The binder covers a surface of a gammaproteobacterial 4-vinyl reductase (4VR) domain-containing protein made up of a hydrophobic loop, an exposed strand edge and an arginine-bearing loop. All structures and outcomes here are computed, and none rests on a binding measurement.

Target sequence: MPKKASDIFNETNYVFGSKGDFKDAFPEIQEMSINVTELESLIWMKEQAAHYLTVDYPGGEYIDCTNPSCDGGGFSMGNILRGAVNGKEEEIEKSITCQGAETSGRRCMHAFKVNGSIKYRA

Starting nanobody (VHH) sequence: QVQLQESGGGLVQAGGSLRLTCALSERTDRIYSMGWFRQPPGKEREFVASLYWDYGDTHYTDSVKGRFTISRDNAENTLYLQMNSLKTEDTAVYYCAADLLSETSGNEIPQYWGQGTQVTVSS

This is the structural model for those sequences.
Amino acid sequence: MPKKASDIFNETNYVFGSKGDFKDAFPEIQEMSINVTELESLIWMKEQAAHYLTVDYPGGEYIDCTNPSCDGGGFSMGNILRGAVNGKEEEIEKSITCQGAETSGRRCMHAFKVNGSIKYRA
Amino acid sequence: QVQLQESGGGLVQAGGSLRLTCALSERTDRIYSMGWFRQPPGKEREFVASLYWDYGDTHYTDSVKGRFTISRDNAENTLYLQMNSLKTEDTAVYYCAADLLSETSGNEIPQYWGQGTQVTVSS
């Protein structure tokens, strides 16, 4: 099976969850409630997977795509959170392409809608 | 600013045909996908059809398969929906949507919507 984003990046990079707690990586975040919906098409076709992220269950640095033909598939949720913290964003609404490619060489057409809110510590 | 303009809606008898057009206000090679949604009276907006711009793959909701055809004119950045064998159940406001690659981020795909065009199918 092709490797996914978490497999590739965890092998070569430090990520939260492997070297420390979420609270250590994102001390600014008091609460969060984030839905991540994986879709085959960004013009909503068919939900492939869904994730609900909180400070108690934040997942890892990367969220993998479910496309079985996609190599390196997924995206960095950690980068989304770092951007939000830097900008003090309390509401997140983003659509993100899968970063991987199909073994045919074709772009992976899976994508992710990231919607939610963040409450920051004072 | 990116804008989508729909046209081609109207009143048609059941069994008839209509062709909807959606044009982007700016020429760009950054179209990721485009598609059509509809909102029937008193109901939530629902998916109708979509097209992956570079590859030409198309997808349809089951109720329109074999009757509707989504297509594009790549040179004009224009999306079409050919609606044949129309039924009264197809009555809705039809919306065009586009996902464009962000100029400032290769991963983000901001989504744009048209204002909608009314399609009314009379029996």
């Amino acid at each position: 099976m092709p490797k996914k984003a978490s497999d590739i990046f965890n092998e070569t990079n430090y990520v939260f969850g492997s070297k420390g707690d979420f609270k250590d990586a994102f001390p600014e975040i008091q609460e969060m409630s984030i839905n991540v919906t994986e879709l085959e098409s960004l013009i909503w076709m068919k939900e492939q997977a869904a994730h609900y992220l909180t400070v108690d269950y934040p997942g890892g640095e990367y969220i993998d795509c479910t496309n079985p033909s996609c190599d390196g598939g997924g995206f960095s949720m950690g980068n989304i959170l770092r951007g939000a913290v830097n900008g003090k964003e309390e509401e997140i609404e983003k659509s993100i392409t899968c970063q991987g490619a199909e073994t045919s060489g074709r772009r992976c057409m899976h994508a992710f809608k990231v919607n939610g809110s963040i409450k920051y510590r004072a | 600013q990116v804008q989508l303009q729909e046209s081609g809606g109207g009143l048609v008898q059941a069994g008839g045909s209509l062709r909807l057009t959606c044009a982007l206000s700016e020429r760009t090679d950054r179209i990721y996908s485009m598609g059509w949604f509809r909102q029937p009276p008193g109901k939530e907006r629902e998916f109708v059809a979509s097209l992956y711009w570079d590859y030409g793959d198309t997808h349809y909701t089951d109720s329109v398969k074999g009757r509707f055809t989504i297509s594009r004119d790549n040179a004009e950045n224009t999306l079409y929906l050919q609606m044949n064998s129309l039924k009264t159940e197809d009555t809705a406001v039809y919306y065009c949507a586009a996902d464009l690659l962000s100029e400032t981020s290769g991963n983000e795909i901001p989504q744009y919507w048209g204002q909608g065009t009314q399609v009314t199918v009379s029996s």

Residues are numbered sequentially along each chain, not by an antibody scheme. Each variant is made from the best nanobody so far, the parent, and its mutations carry forward only if it replaces that parent.

## S50Q and G106H

Binder S50, in CDR2, lies against target I43, while G106 in CDR3 has no lasting contact. By the model's reckoning, the S50Q/G106H variant is a far weaker binder than the parent. No reliable pose emerges. Glutamine may crowd target I43, but neither mutation is tested alone.

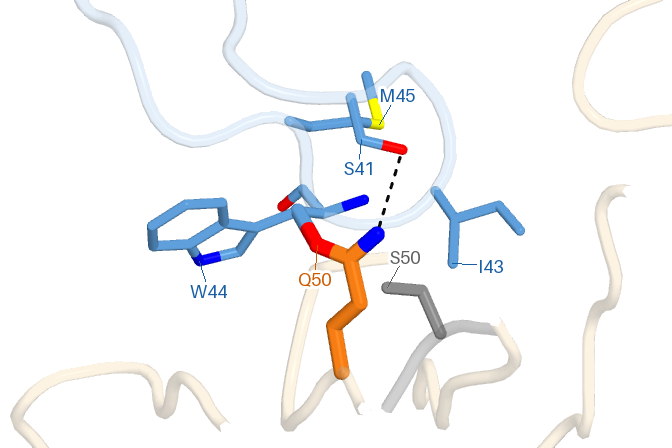
S50Q beside target I43 and W44, with the old side chain gray, the new one orange and target residues blue. The close-ups each come from a single predicted structure, whose polar contacts are dashed; only those that persist from model to model count as bonds in the text.

## S33V and L101Y

Binder S33 in CDR1 grazes target S41 and I43, and L101 in CDR3 grazes target T97. With S33V and L101Y included, the binder is predicted to fall far short of the parent. It cannot be placed with confidence, perhaps because one or both larger side chains lack room.

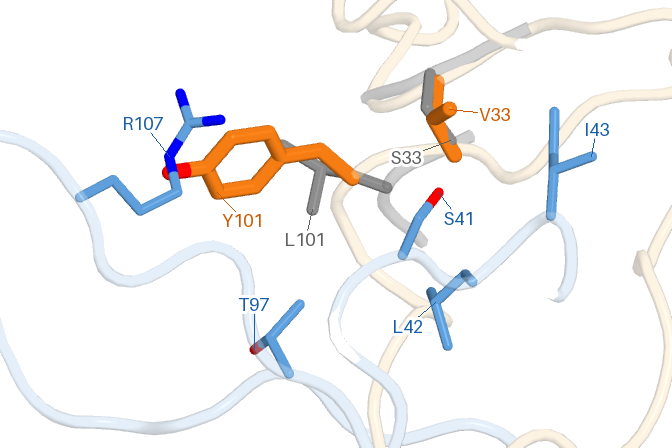
S33V and L101Y, laid onto the parent's pose, near target S41, I43 and T97.

## Y32F, S33I and Q111V

Binder Y32 in CDR1 rests on target T97, R107 and M109 and hydrogen-bonds to the C108 backbone. Binder S33 and Q111 (CDR3) only brush the hydrophobic loop. In the Y32F/S33I/Q111V variant, modelled binding is far weaker than in the parent. The pose is uncertain, and both the missing hydroxyl and the bulk at position 33 are plausible causes.

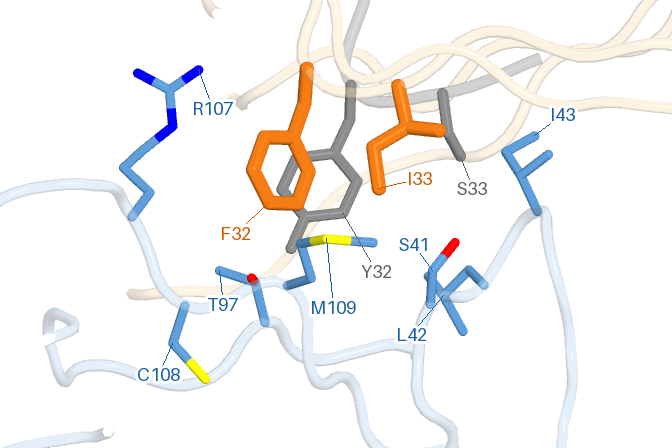
Y32F and S33I near target I43, T97, C108 and M109.

## Y52S, N107F and E108M

Binder Y52 in CDR2 contacts target S41, M109 and the E40 backbone. In CDR3, N107 pairs with the backbone of target T97, and E108 forms a salt bridge with target K94. Upon mutation to S52, F107 and M108, the complex is predicted to form about as readily, so the parent stays.

Binder F107 keeps the backbone pairing and leans on target T97 and Q99. The salt bridge, most contacts of position 52 and a hydrogen bond from binder D99 to target I43 disappear. The new packing may offset these losses, or they may matter little.

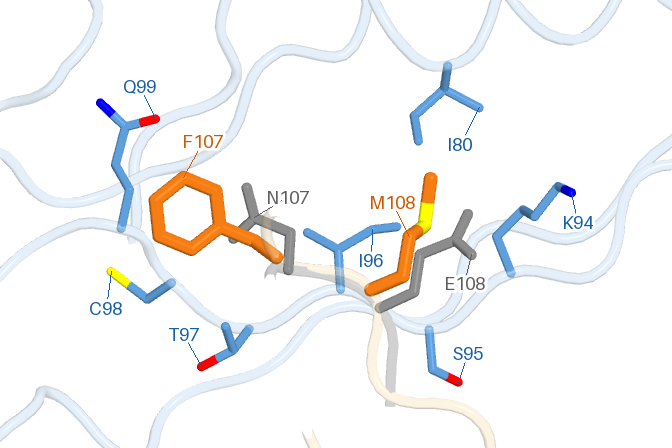
N107F and E108M along target K94, I96, T97 and Q99.

## S33D, I109G and P110E

Binder S33 sits at the edge of the hydrophobic loop. In CDR3, I109 contacts target L42 and S95 through T97, while P110 has no steady partner. The predicted affinity of the S33D/I109G/P110E variant comes out ahead, and it becomes the parent.

Binder D33 now touches target I43 and hydrogen-bonds to its backbone. Binder G109 gives up side-chain packing but still pairs with target S95, and E110 stays free. A carboxylate suits a loop's exposed backbone amides, so D33 is a likely contributor, although its effect is not isolated.

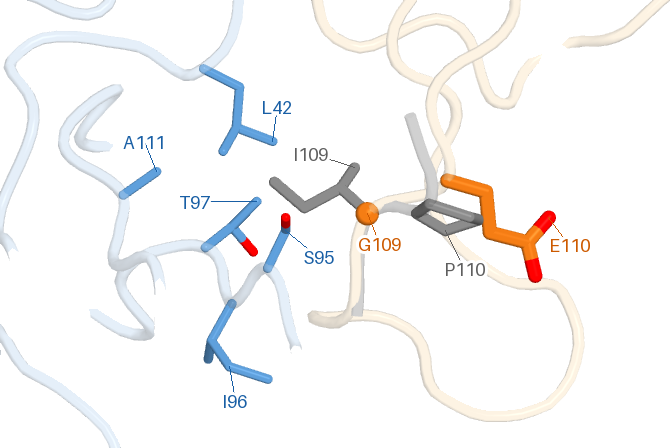
I109G and P110E near target L42, S95, I96 and T97.

## D33A and G106S

Binder D33 holds the backbone of target I43, and binder G106 lightly touches target T97. The model rates the D33A/G106S variant a weaker binder than the parent. Alanine loses the hydrogen bond and only skims the loop, while the serine finds no partner. This supports a role for the aspartate, though G106S may share the cost.

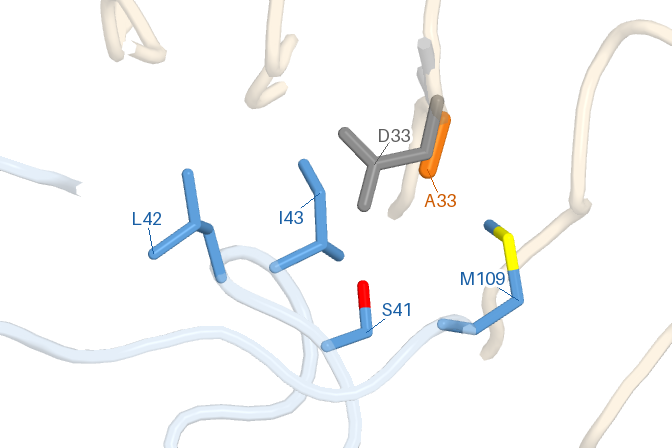
D33A beside target S41, L42 and I43.

## H59E and N107R

Binder H59 in CDR2 lies against target W44, and binder N107 holds target T97 through its backbone. With H59E and N107R, the binder is expected to outbind the parent, and both mutations carry forward.

Binder R107 keeps the backbone pairing, adds a hydrogen bond to the target T97 backbone and lies along I96 and Q99. Binder E59 still touches target W44 but approaches the like-charged E40, and binder D54 loses its salt bridge to target R107. The new arginine's reach plausibly outweighs these drawbacks, but the mutations are not separated.

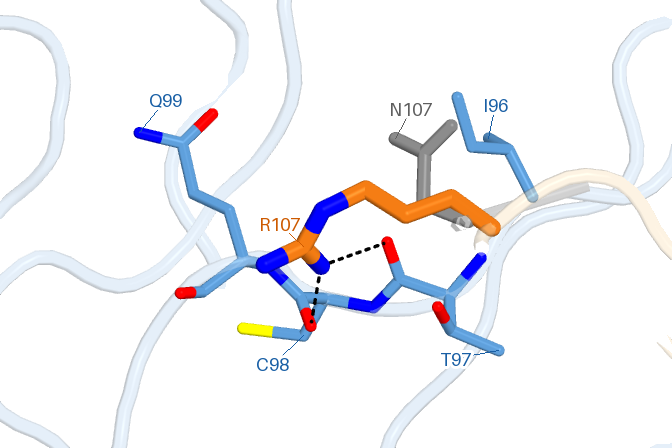
N107R beside target I96, T97 and Q99.

## S50M and D57W

In CDR2, S50 touches target I43 and D57 forms a salt bridge with target R106. In the S50M/D57W variant, computed binding is far weaker than in the parent. Methionine spreads over target S41, I43 and W44, and tryptophan rests on R106 without pairing its charge. The lost salt bridge may be responsible, as may crowding at position 50, which would also fit S50Q.

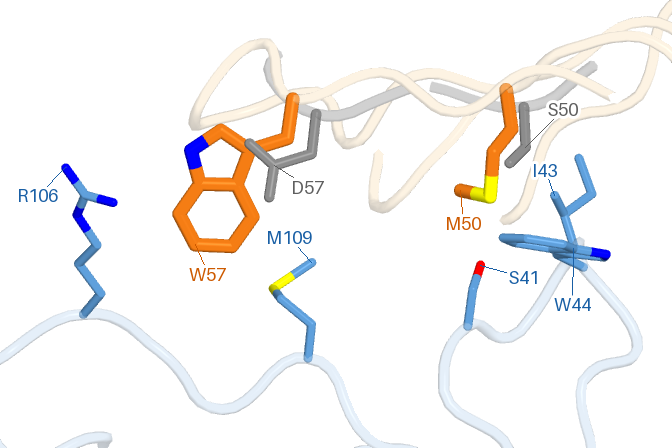
S50M and D57W near target I43, W44 and R106.

## Y55G

Binder Y55 in CDR2 lies against target R106 and R107 and hydrogen-bonds to the latter's backbone. Upon Y55G, the complex is predicted to form more readily, and this variant becomes the parent.

Glycine scarcely reaches target R106, but other binder residues gain contacts: Y32 with the target H110 backbone, D33 with target L42, and Y52 with target R106. Removing the ring, or freeing the CDR2 backbone, probably lets these residues settle closer.

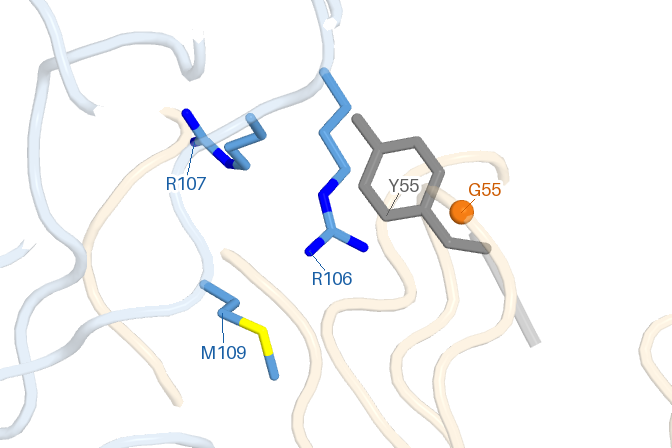
Y55G beside target R106, R107 and M109.

## Y32N

Binder Y32 now nestles among target L42, T97, R107 and M109 and hydrogen-bonds to the M109 and H110 backbone. Set against the parent, the predicted affinity of the Y32N variant comes out far behind. No dependable pose is found. Asparagine can form hydrogen bonds but is probably too short to fill this site.

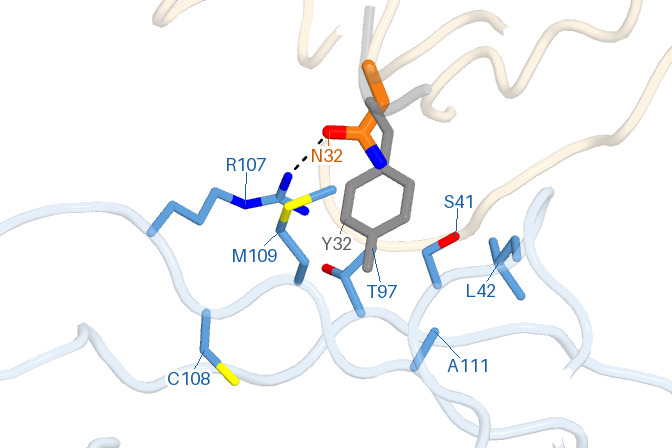
Y32N among target L42, T97, R107 and M109.

## Y32L

Y32L puts a nonpolar side chain in place of the same tyrosine, between the target's loops and strand. By the model's reckoning, this variant binds far more weakly than the parent. Its placement is unresolved, and hydrophobicity alone appears unable to replace the ring and hydroxyl.

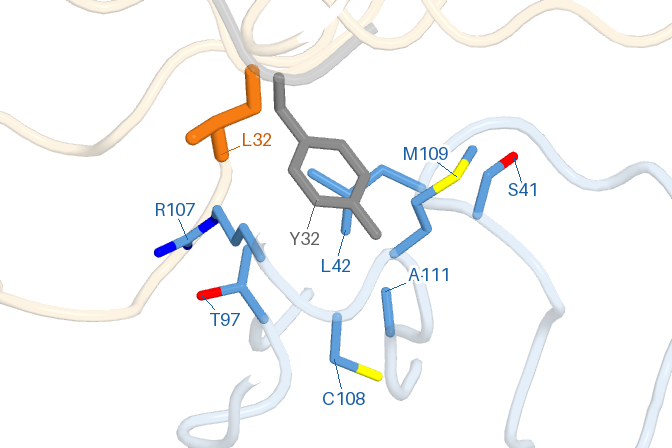
Y32L among target L42, T97, R107 and M109.

## E59H and L101P

Binder E59 rests on target W44, and binder L101 grazes target T97 and R107. With E59H and L101P included, the binder is expected to underperform the parent by a wide margin.

The restored histidine still touches target W44, and proline makes no stable contact. Despite some gains elsewhere, binder Y32 loses target L42 and its hydrogen bonds to the target backbone. Proline may reshape CDR3 and unsettle Y32, though a cost from E59H cannot be excluded.

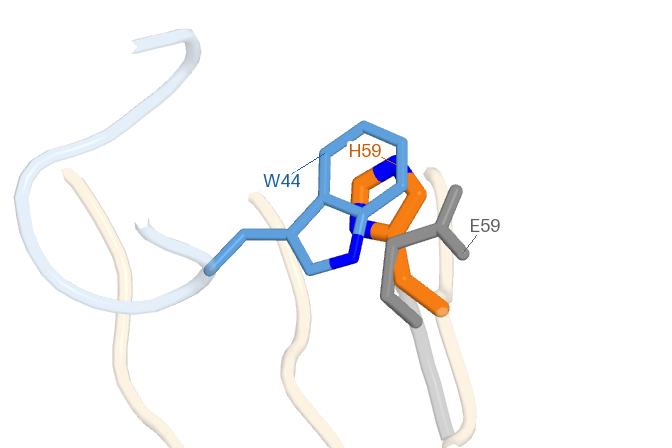
E59H beside target W44.

## Y32E and D99I

Binder Y32 occupies its site beside target M109, and D99 in CDR3 touches target L42. In the Y32E/D99I variant, predicted binding is far weaker than in the parent. The model settles on no clear pose. Given the single mutations at position 32, losing tyrosine is probably explanation enough, leaving the effect of D99I unknown.

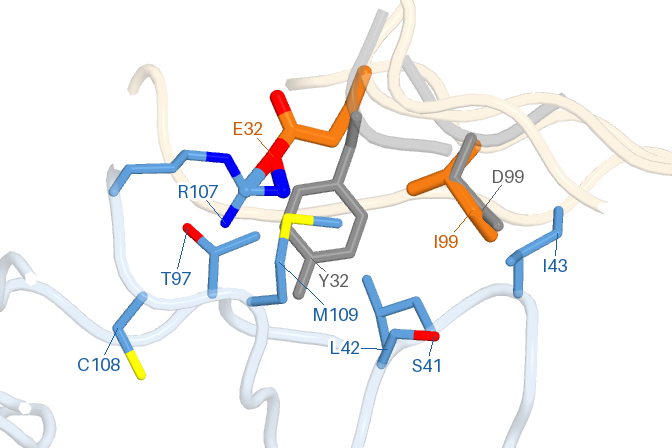
Y32E and D99I near target L42, I43, R107 and M109.

## Y32L, E103R and R107N

Binder Y32 bridges the target's loops and strand, while E103 in CDR3 has no regular contact. Binder R107 lies on target I96 and Q99 and hydrogen-bonds to the G74 and T97 backbone. Upon Y32L, E103R and R107N, the modelled complex forms far less readily.

Binder L32 only skims target T97 and M109, binder R103 stays free, and binder N107 keeps just its backbone's bonds to target T97. Binder D33 also loses its hydrogen bonds to the loop backbone, suggesting that the disruption spreads along CDR1.

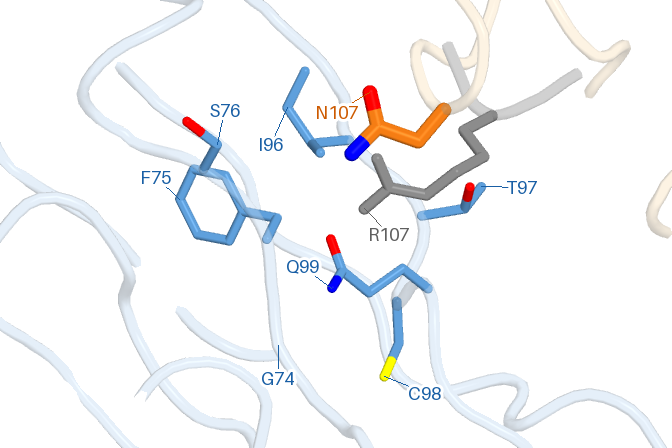
R107N near target G74, I96, T97 and Q99.

## Y32L and R107N

This variant replaces the same tyrosine beside target M109 and arginine beside target Q99, leaving binder E103 intact. Its computed affinity comes out far behind the parent's. Leucine again makes only glancing contact, and asparagine loses the arginine's side-chain contacts. E103R is therefore not needed for the drop, and since Y32L alone is so damaging, the cost of R107N remains unclear.

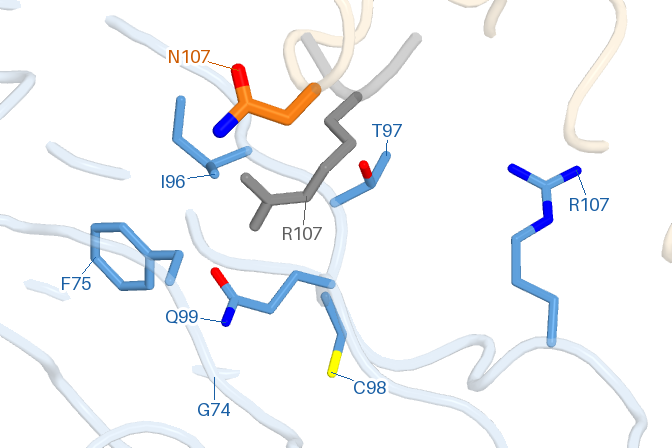
Binder R107N near target G74, T97, Q99 and R107.

## What the predictions favor

The best design carries S33D, Y55G, H59E, N107R, I109G and P110E. It is predicted to bind far better than the starting nanobody, with a confidently modelled interface.

Final sequence: QVQLQESGGGLVQAGGSLRLTCALSERTDRIYDMGWFRQPPGKEREFVASLYWDGGDTEYTDSVKGRFTISRDNAENTLYLQMNSLKTEDTAVYYCAADLLSETSGREGEQYWGQGTQVTVSS

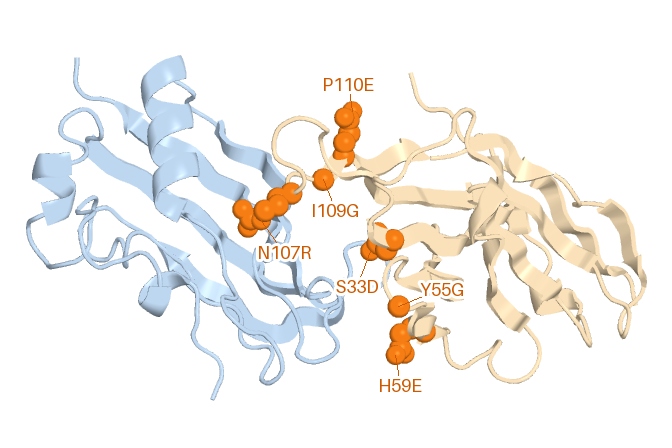
The final complex, with the target pale blue, the binder pale orange and side chains that differ from the start as orange spheres.

The predictions most clearly favor tyrosine at binder position 32, where the ring fills a site among target L42, T97, R107 and M109 and the hydroxyl can reach the backbone. At the hydrophobic loop, they favor aspartate at binder position 33 to bond with the backbone, while binder F37, F47, S50 and E59 cover target I43 and W44.

Along the strand, the favored binder pairs its backbone at positions 107 and 109 with target T97 and S95, with a long arginine at 107 and no need for a side chain at 109. Near target R106, it has glycine at 55, the only improvement traced to a single mutation, and an acidic residue at 57.

Above all, the predictions argue against replacing binder Y32. On the less direct evidence of combined mutations, they also disfavor nonpolar residues at 33, bulky residues at 50, tryptophan at 57, and tyrosine or proline at 101.